Target: gp53-like domain-containing protein from Pseudomonas aeruginosa.

Target sequence: CQSGVWQQLGAGDLAVFGDDGYTKLPSGLIIQWGSKAVSGAAVTTVPLPMCFPIRLFSATASLEIAGYAGNASERYISGSSNCSITFTTYNNIGRVAYMAIGY

Starting binder, an 81-residue minibinder: SLEKEFFKMASKFAEKLQSKGDLDDSELQEIIQQMMQDFFDLMMEHADEDDMSKAEFNEVMVMFFKFLDEFLEEARAQEEQ

The predicted pose of the binder on its target:
Amino acid sequence: CQSGVWQQLGAGDLAVFGDDGYTKLPSGLIIQWGSKAVSGAAVTTVPLPMCFPIRLFSATASLEIAGYAGNASERYISGSSNCSITFTTYNNIGRVAYMAIGY
Amino acid sequence: SLEKEFFKMASKFAEKLQSKGDLDDSELQEIIQQMMQDFFDLMMEHADEDDMSKAEFNEVMVMFFKFLDEFLEEARAQEEQ
């Protein structure tokens, strides 16, 4: 049930463990999430699980919980499109978890 | 607990929405960005706790998604007023 609330997200299955995914909420809001391995100083563009049909409204990112190393700057989204998020990392090694919302 | 702290964060943003009244698109986007950042910070604060389970973490994720949906519906209703 893709139009349902949280059940298709499988709260235990999707956002925490690197499964990329999206859901459409009753209001029409689309939430997307995922993770990407990053290494050192890099600019990494990650495709979203789907393209937002109208626009990406907001996005954020952080280091994945299990490997938090304390390096700063892990929320630097340096660019985005309806179909992708671009991260600029400086000294990070690990995975970046992200979440984007839009419509 | 994580759930208790989530509700404190959610209350903070609900009060901010009530106090701001009419929000233009840019103001709403800034508030949503801050909500998402605060949520990620909260989850990261609890990442090192030994009693954090997969199910507990993901349940709070679902609560956050539902809160986002309700928050945006409320913001749009206030804009119409």

The structures and the changes in binding described here are a computational model's predictions, not laboratory observations.

### Candidate 1: positions 25 and 33

Problem: In helix 2 of the binder, D25->Y + Q33->D swaps an acid for an aromatic ring and an amide for an acid. What happens to binding?

Solution: Predicted affinity is lower, and the working design stays as it is. Before the change, binder D25 forms a salt bridge with target R55, and the side chain of Q33 hydrogen-bonds to the backbone of target A59. The model finds no dependable placement for the candidate, so its new contacts can't be read. Tyrosine has no negative charge to offer R55, which probably hurts, but the pair doesn't show how much each mutation contributes.

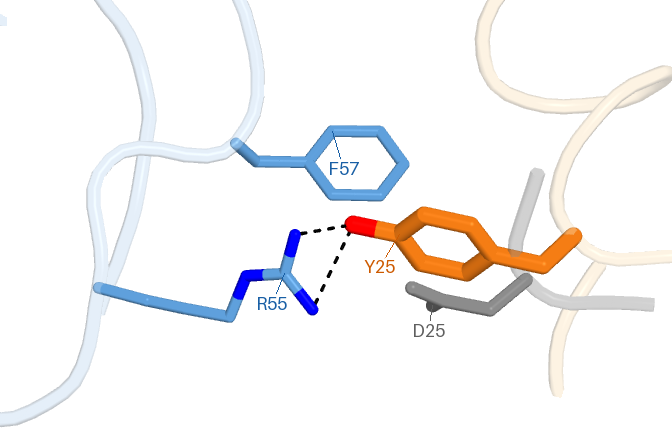
Close-up of D25->Y with target residues R55 and F57; the old side chain is gray, the new one orange and the target blue. Throughout, dashed lines are the polar contacts of just the one model drawn; some don't hold up in repeat predictions, and the text doesn't count them.

### Candidate 2: position 36

Problem: M36->A trims a long, flexible side chain in the middle of helix 2 down to a single methyl group. Does the complex tolerate it?

Solution: This mutation is predicted to weaken binding, so M36 stays. The methionine lies against target residues S58, A59, T60, M99, A100 and I101, a broad patch of strand. With alanine, the predicted pose is too uncertain to list contacts. The likely reason is size: alanine is too small to cover what methionine covers.

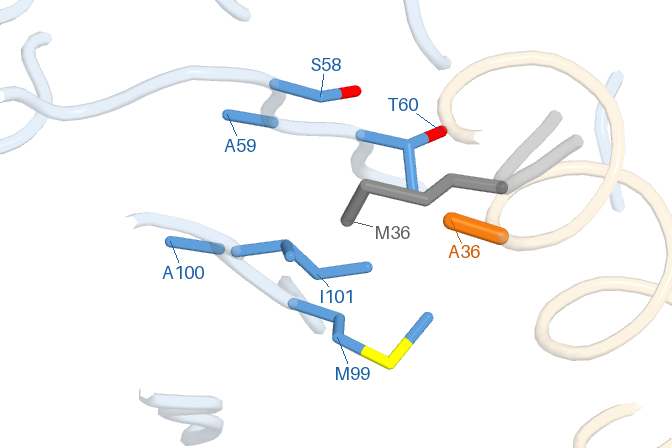
Close-up of M36->A with target residues S58, A59, T60, M99, A100 and I101.

### Candidate 3: positions 59 and 68

Problem: Two mutations fall in helix 3. E59->M + L68->E removes a negative charge at one position and adds one at the other. What is the net effect?

Solution: The pair is predicted to destabilize the complex by a large margin, and it is dropped. E59 has no steady contact with the target, while L68 lightly touches target L29, I31 and I101. No reliable pose emerges for the candidate. A charge placed beside those greasy residues is a plausible cause, though E59->M changes at the same time and can't be ruled out.

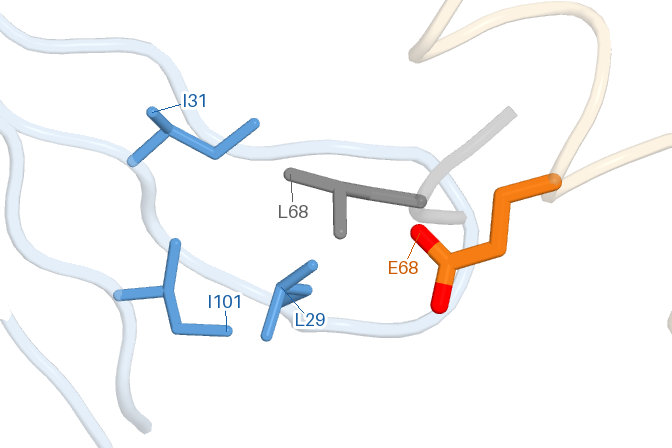
Close-up of L68->E, laid onto the earlier design's pose, with target residues L29, I31 and I101.

### Candidate 4: position 68 alone

Problem: L68->K puts a positive charge at the same helix 3 position, with nothing else altered. How does binding respond?

Solution: Predicted affinity is much lower, and the working design keeps L68. This time a single mutation carries the whole effect. The leucine's contacts with target L29, I31 and I101 are light, yet replacing it is costly, and the model can't place the lysine variant with confidence. Lysine is charged and its neighbors here are hydrophobic, which probably explains the loss.

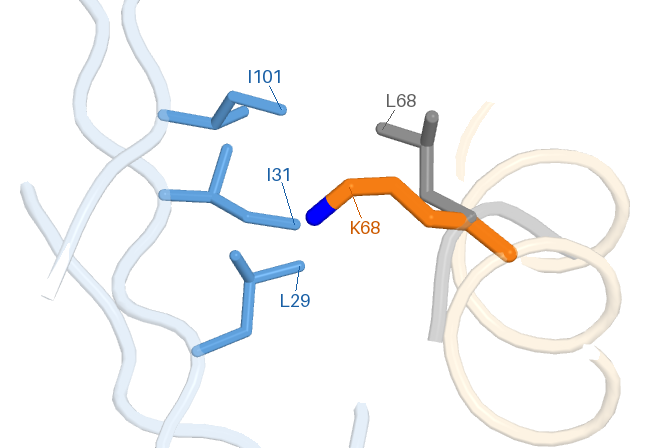
Close-up of L68->K, laid onto the earlier design's pose, with target residues L29, I31 and I101.

### Candidate 5: positions 58 and 69

Problem: N58->S + D69->P shortens a polar side chain near the start of helix 3 and places a proline further along it. Can the helix still do its job?

Solution: The pair is predicted to weaken binding and is not carried forward. N58 only grazes target V16 and F17. D69 does more, resting against target L25 and hydrogen-bonding to target S27. The candidate's own contacts remain unknown because its pose is unreliable. Proline tends to disrupt helices, so D69->P is a reasonable suspect, but the two mutations are not separated.

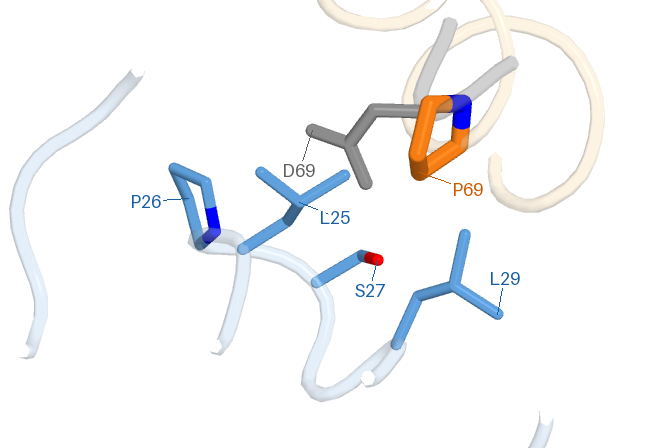
Close-up of D69->P, laid onto the earlier design's pose, with target residues L25, P26, S27 and L29.

### Candidate 6: positions 59 and 69

Problem: E59->Q + D69->N turns two helix 3 acids into their matching amides, keeping the size and removing the charge. Does the charge matter?

Solution: Predicted affinity is lower, so both acids stay. Only D69 has clear contacts to lose, those with target L25 and S27; E59 has no steady partner on the target. Since no trustworthy pose is available, it isn't possible to say whether N69 keeps its hydrogen bond. The contacts don't settle which mutation is responsible.

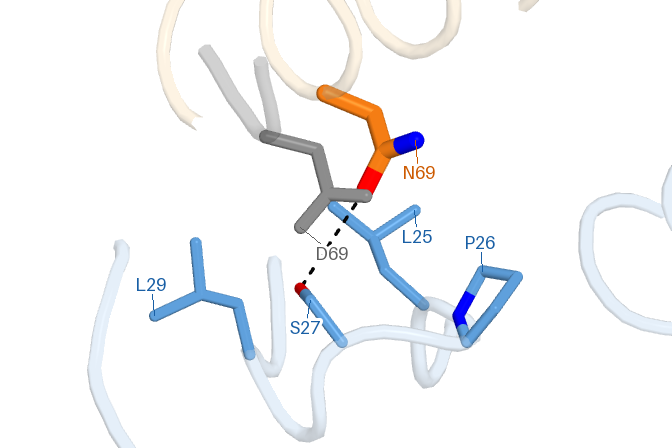
Close-up of D69->N with target residues L25, P26, S27 and L29.

### Candidate 7: position 58

Problem: N58->D is the reverse kind of swap, from amide to acid, at a helix 3 position on the edge of the interface. Does it help?

Solution: Predicted affinity is essentially unchanged, and the working design is kept. Asparagine makes only slight contact with target V16 and F17. The aspartate side chain instead hydrogen-bonds to the backbone of target A15, and the whole pose shifts. The new bond brings no predicted net gain, and the contacts alone don't say why.

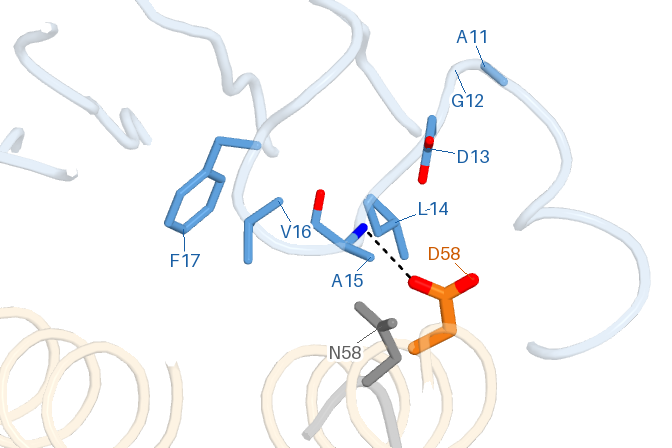
Close-up of N58->D with target residues A11, G12, D13, L14, A15, V16 and F17.

### Candidate 8: positions 25 and 33 again

Problem: D25->F + Q33->E returns to helix 2, with a purely hydrophobic ring at 25 and a longer acid at 33. Is this a better match?

Solution: This candidate is predicted to weaken binding, and neither mutation is kept. At stake are the salt bridge from D25 to target R55 and the hydrogen bond from the Q33 side chain to the backbone of target A59. The replacement contacts can't be read from so uncertain a pose. Phenylalanine, like tyrosine, can't pair with the charge on R55, which may account for part of the loss.

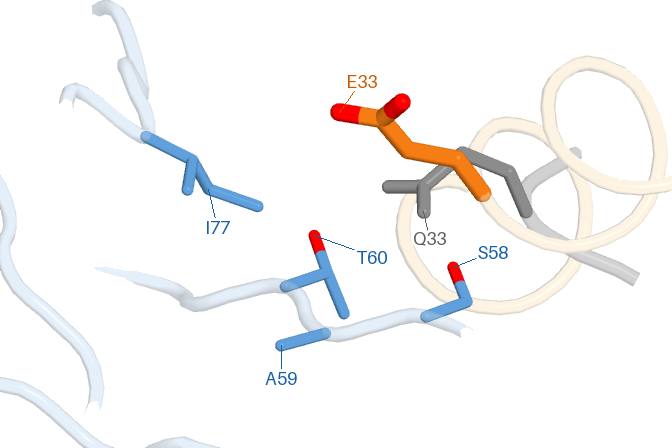
Close-up of Q33->E with target residues S58, A59, T60 and I77.

### Candidate 9: positions 29 and 68

Problem: Q29->I + L68->D makes helix 2 greasier at one position and helix 3 more charged at another. Which way does the balance fall?

Solution: The pair is predicted to destabilize the complex strongly, and the working design stands. Q29 lies against target F57 and its side chain hydrogen-bonds to that residue's backbone, a bond isoleucine's side chain can't make. L68 again sits lightly near target L29, I31 and I101, where an acid is probably unwelcome. With no firm pose and two mutations, the blame can't be divided.

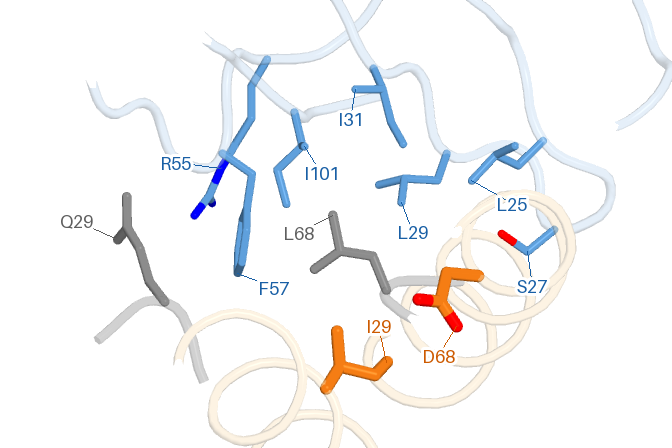
Close-up of Q29->I + L68->D, laid onto the earlier design's pose, with target residues L25, S27, L29, I31, R55, F57 and I101.

### Candidate 10: positions 36 and 61

Problem: M36->Y + M61->L puts a bulky ring in the middle of helix 2 and a branched side chain in helix 3. Does the interface have room?

Solution: Predicted affinity is far lower, and both methionines remain. M36 spans target S58, A59, T60, M99, A100 and I101, while M61 has no steady target contact at this stage. The model offers no dependable arrangement for the variant. Tyrosine is bulkier and more rigid than methionine, so a poor fit at 36 is plausible, but M61->L may also contribute.

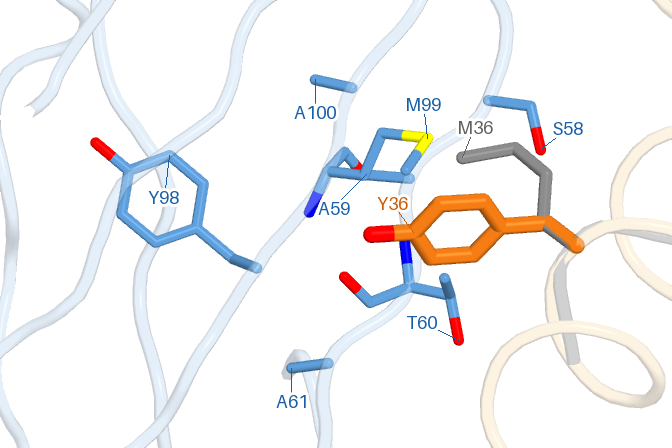
Close-up of M36->Y, laid onto the earlier design's pose, with target residues S58, A59, T60, A61, Y98, M99 and A100.

### Candidate 11: positions 40 and 41

Problem: F40->M + D41->N exchanges a rigid ring for a flexible chain, and an acid for an amide, side by side in helix 2. What follows?

Solution: The pair is predicted to strengthen binding greatly, and both mutations enter the working design. F40 touches target T60, A61, S62, A97, Y98 and M99. M40 keeps T60, A61, A97 and Y98 and adds F17 and A72 from the target's loops. D41 has no steady contact, whereas N41 lies against target N71 and its side chain hydrogen-bonds to the backbone of A72. The pose shifts, and binder Q37 gains target T60, A72 and S73. Methionine's flexibility may help it reach the loops, but the two mutations share the credit.

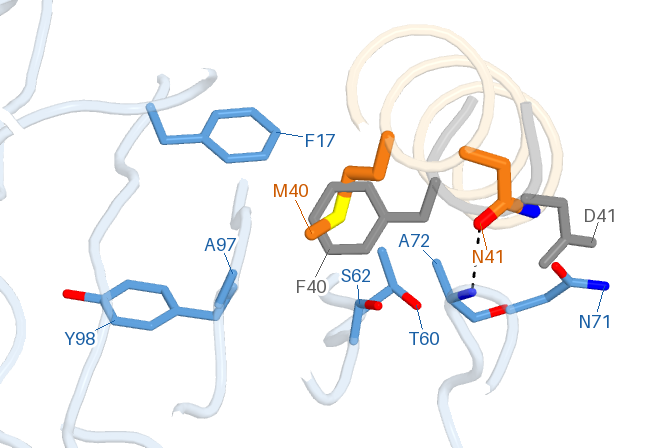
Close-up of F40->M + D41->N with target residues F17, T60, S62, N71, A72, A97 and Y98.

### Candidate 12: position 44

Problem: M44->I replaces a long side chain with a shorter, branched one, one turn further along helix 2. Is the length needed?

Solution: Predicted affinity is higher, and I44 joins the working design. M44 rests on target L14, F17 and S62; I44 keeps F17 and picks up E64 and A69. The pose moves again. The backbones of binder Q29 and Q33 now hydrogen-bond to target S58, while Q33 loses E74 and Q37 loses A72 and S73. A compact hydrophobic side chain seems to suit this spot, though the shift makes the cause hard to pin down.

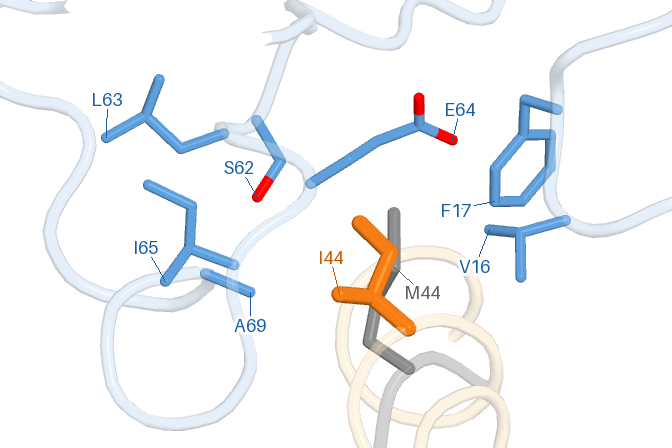
Close-up of M44->I with target residues V16, F17, S62, L63, E64, I65 and A69.

### Candidate 13: position 69

Problem: D69->Q gives helix 3 a longer, uncharged polar side chain. Can it stand in for the acid?

Solution: There is next to no change in predicted affinity, and D69 is retained. Glutamine still lies against target L25 and hydrogen-bonds to S27, and it adds a side-chain hydrogen bond to the backbone of S27. Being polar appears to be enough here, since the loss of charge costs nothing noticeable.

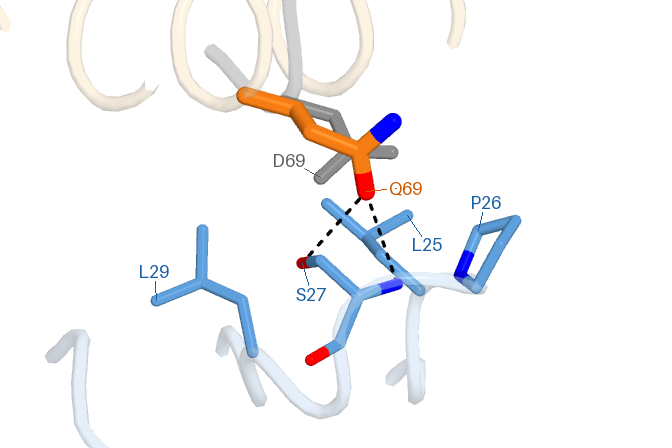
Close-up of D69->Q with target residues L25, P26, S27 and L29.

### Candidate 14: positions 25 and 57

Problem: D25->E + F57->A lengthens an acid in helix 2 and removes an aromatic ring from helix 3. Do these changes matter?

Solution: Predicted affinity stays about level, so neither mutation is adopted. E25 keeps the salt bridge with target R55 and also touches target F57. Binder F57 sits on target V16, while A57 touches target L9 instead. Nearby, I44 loses target F17, and E45 loses its contacts with A66 and G67. The preserved charge at 25 fits the steady result, but opposing effects from the two mutations could also cancel.

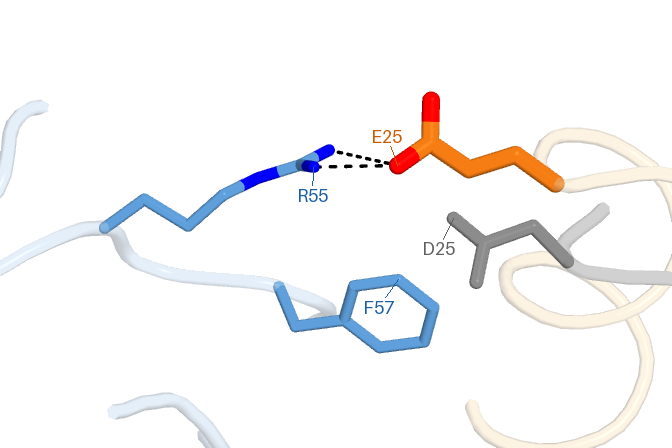
Close-up of D25->E with target residues R55 and F57.

### Candidate 15: position 57

Problem: F57->Y adds one hydroxyl group to the helix 3 ring. Does that small touch of polarity register?

Solution: The predicted strength of binding barely moves, and F57 stays. The phenylalanine's contact with target V16 disappears, and Y57 has no steady partner. Elsewhere, M40 gains target T60 and S62, and N41 regains its hydrogen bond to the backbone of A72 but loses A69. These small exchanges may offset one another.

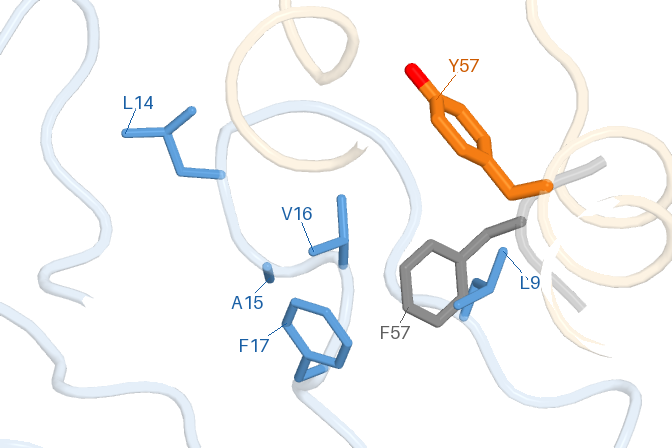
Close-up of F57->Y with target residues L9, L14, A15, V16 and F17.

### Candidate 16: positions 40 and 68

Problem: M40->I + L68->W shortens a side chain in helix 2 and greatly enlarges one in helix 3. Both stay hydrophobic. Is that sufficient?

Solution: The pair is predicted to destabilize the complex severely, and the working design is unchanged. M40 touches target F17, A61, A97, Y98 and M99, and L68 rests on target I31. The variant yields no believable pose. Hydrophobic character alone evidently doesn't rescue this pair, and size may be the issue, but nothing shows which position matters more.

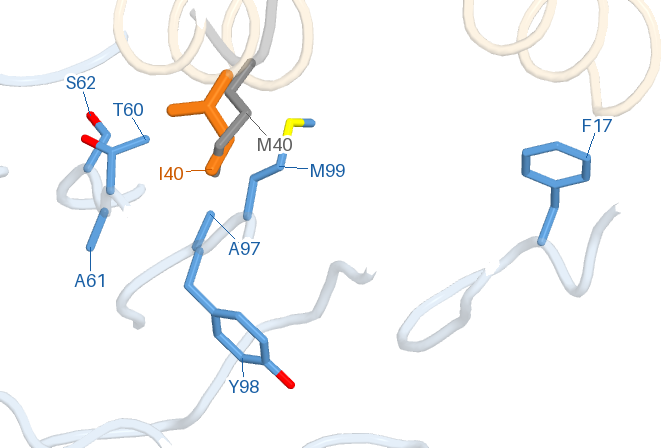
Close-up of M40->I with target residues F17, T60, A61, S62, A97, Y98 and M99.

### Candidate 17: positions 33 and 47

Problem: Q33->E + A47->G, both in helix 2, offers the target a new negative charge and removes a methyl group. Is the trade worthwhile?

Solution: Predicted affinity is lower, and both original residues stay. E33 does gain a salt bridge with target R75. It loses the side-chain hydrogen bond to the backbone of A59 and the bond from its own backbone to S58. G47 makes only faint contact with target L14 and V16, where A47 rests firmly on V16. The new charge pair doesn't seem to repay these losses, although glycine, which loosens helices, may share the blame.

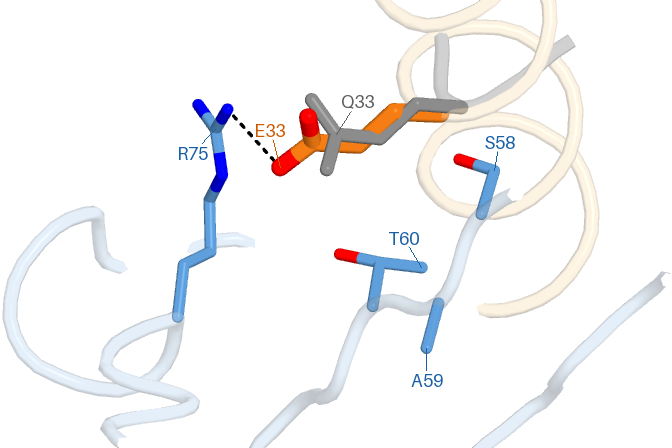
Close-up of Q33->E with target residues S58, A59, T60 and R75.

### Candidate 18: positions 60 and 72

Problem: V60->A + L72->V trims two hydrophobic side chains in helix 3. Does less bulk help or hurt?

Solution: The pair is predicted to strengthen binding, and both mutations are carried forward. Their own contacts hardly explain it: position 60 has no steady target contact before or after, and V72 rests on target L29 just as L72 does. The differences lie in helix 2, where I32 gains target F57, Q33 gains E74 and Q37 gains S73, while Q33, N41 and E45 each give something up. The cause remains open.

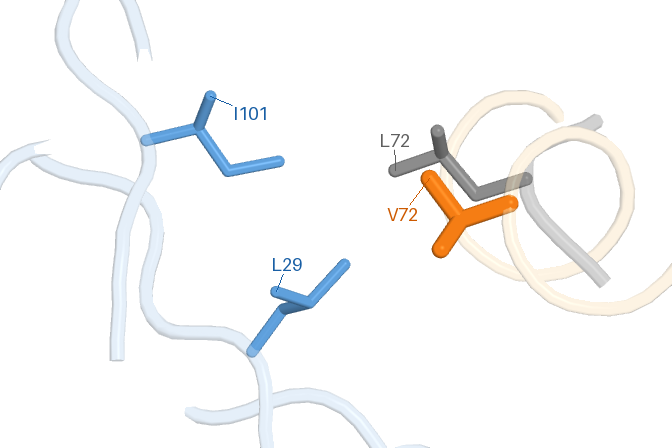
Close-up of L72->V with target residues L29 and I101.

### Candidate 19: position 61

Problem: M61->W places the largest natural side chain in helix 3, facing the target. Does the extra surface pay?

Solution: This mutation is predicted to weaken binding, and M61 remains. The methionine touches target F17, W33 and M99; tryptophan keeps F17 and M99, gains L14 and loses W33. Binder F65 gains target L9 and L14, but M36 loses A100, F39 loses M99 and M40 loses F17. The likely reason is bulk, which seems to disturb neighboring contacts.

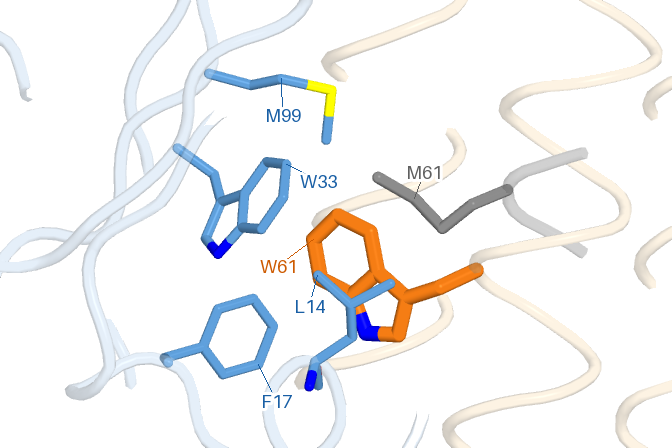
Close-up of M61->W with target residues L14, F17, W33 and M99.

### The final working design

The best design overall carries F40->M + D41->N + M44->I + V60->A + L72->V, and its predicted affinity is far higher than that of the starting binder.

Final sequence: SLEKEFFKMASKFAEKLQSKGDLDDSELQEIIQQMMQDFMNLMIEHADEDDMSKAEFNEAMVMFFKFLDEFVEEARAQEEQ

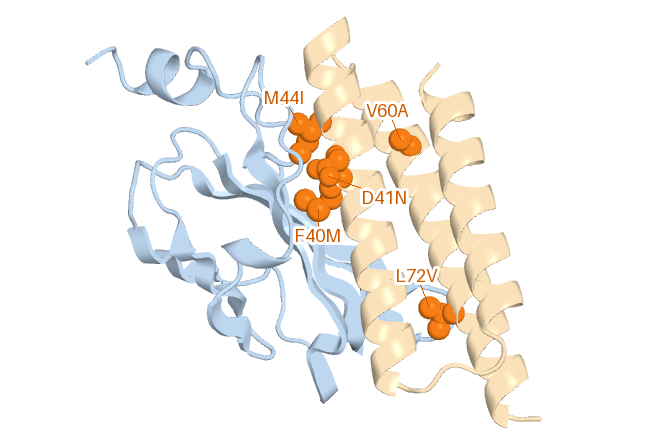
The whole final complex, with the target pale blue, the binder pale orange and the side chains that differ from the start shown as orange spheres.

### What this target wants from a binder

The predictions favor a helix 2 with a charged and polar beginning and a hydrophobic middle. At 25 they favor an acid facing target R55: glutamate holds level where both aromatic replacements fall, though each was tried with a partner. At 33 they favor the neutral amide, since every acid tried there came with a loss, again always in a pair. Q29 bonds to the backbone of target F57, but its own importance is untested.

Position 36 wants methionine, as alanine alone weakens the prediction and tyrosine fares badly in a pair. Methionine at 40 and asparagine at 41 look favorable together, with their separate shares unknown. Isoleucine at 44 has the clearest support, having been tested alone.

In helix 3, position 68 should stay leucine. Lysine alone is very costly there, and both acids and tryptophan sit in pairs that do very poorly. Methionine suits 61, where tryptophan alone is worse. Position 69 accepts aspartate or glutamine, so a polar side chain near target S27 seems adequate; proline and asparagine appear only in weaker pairs. Positions 57 and 58 look forgiving of the single changes tried, and the smaller side chains at 60 and 72 help as a pair for reasons the contacts don't reveal.

The main things to avoid, as far as these predictions go, are charge at 68, loss of the acid at 25, and side chains at 36 that are much smaller or bulkier than methionine.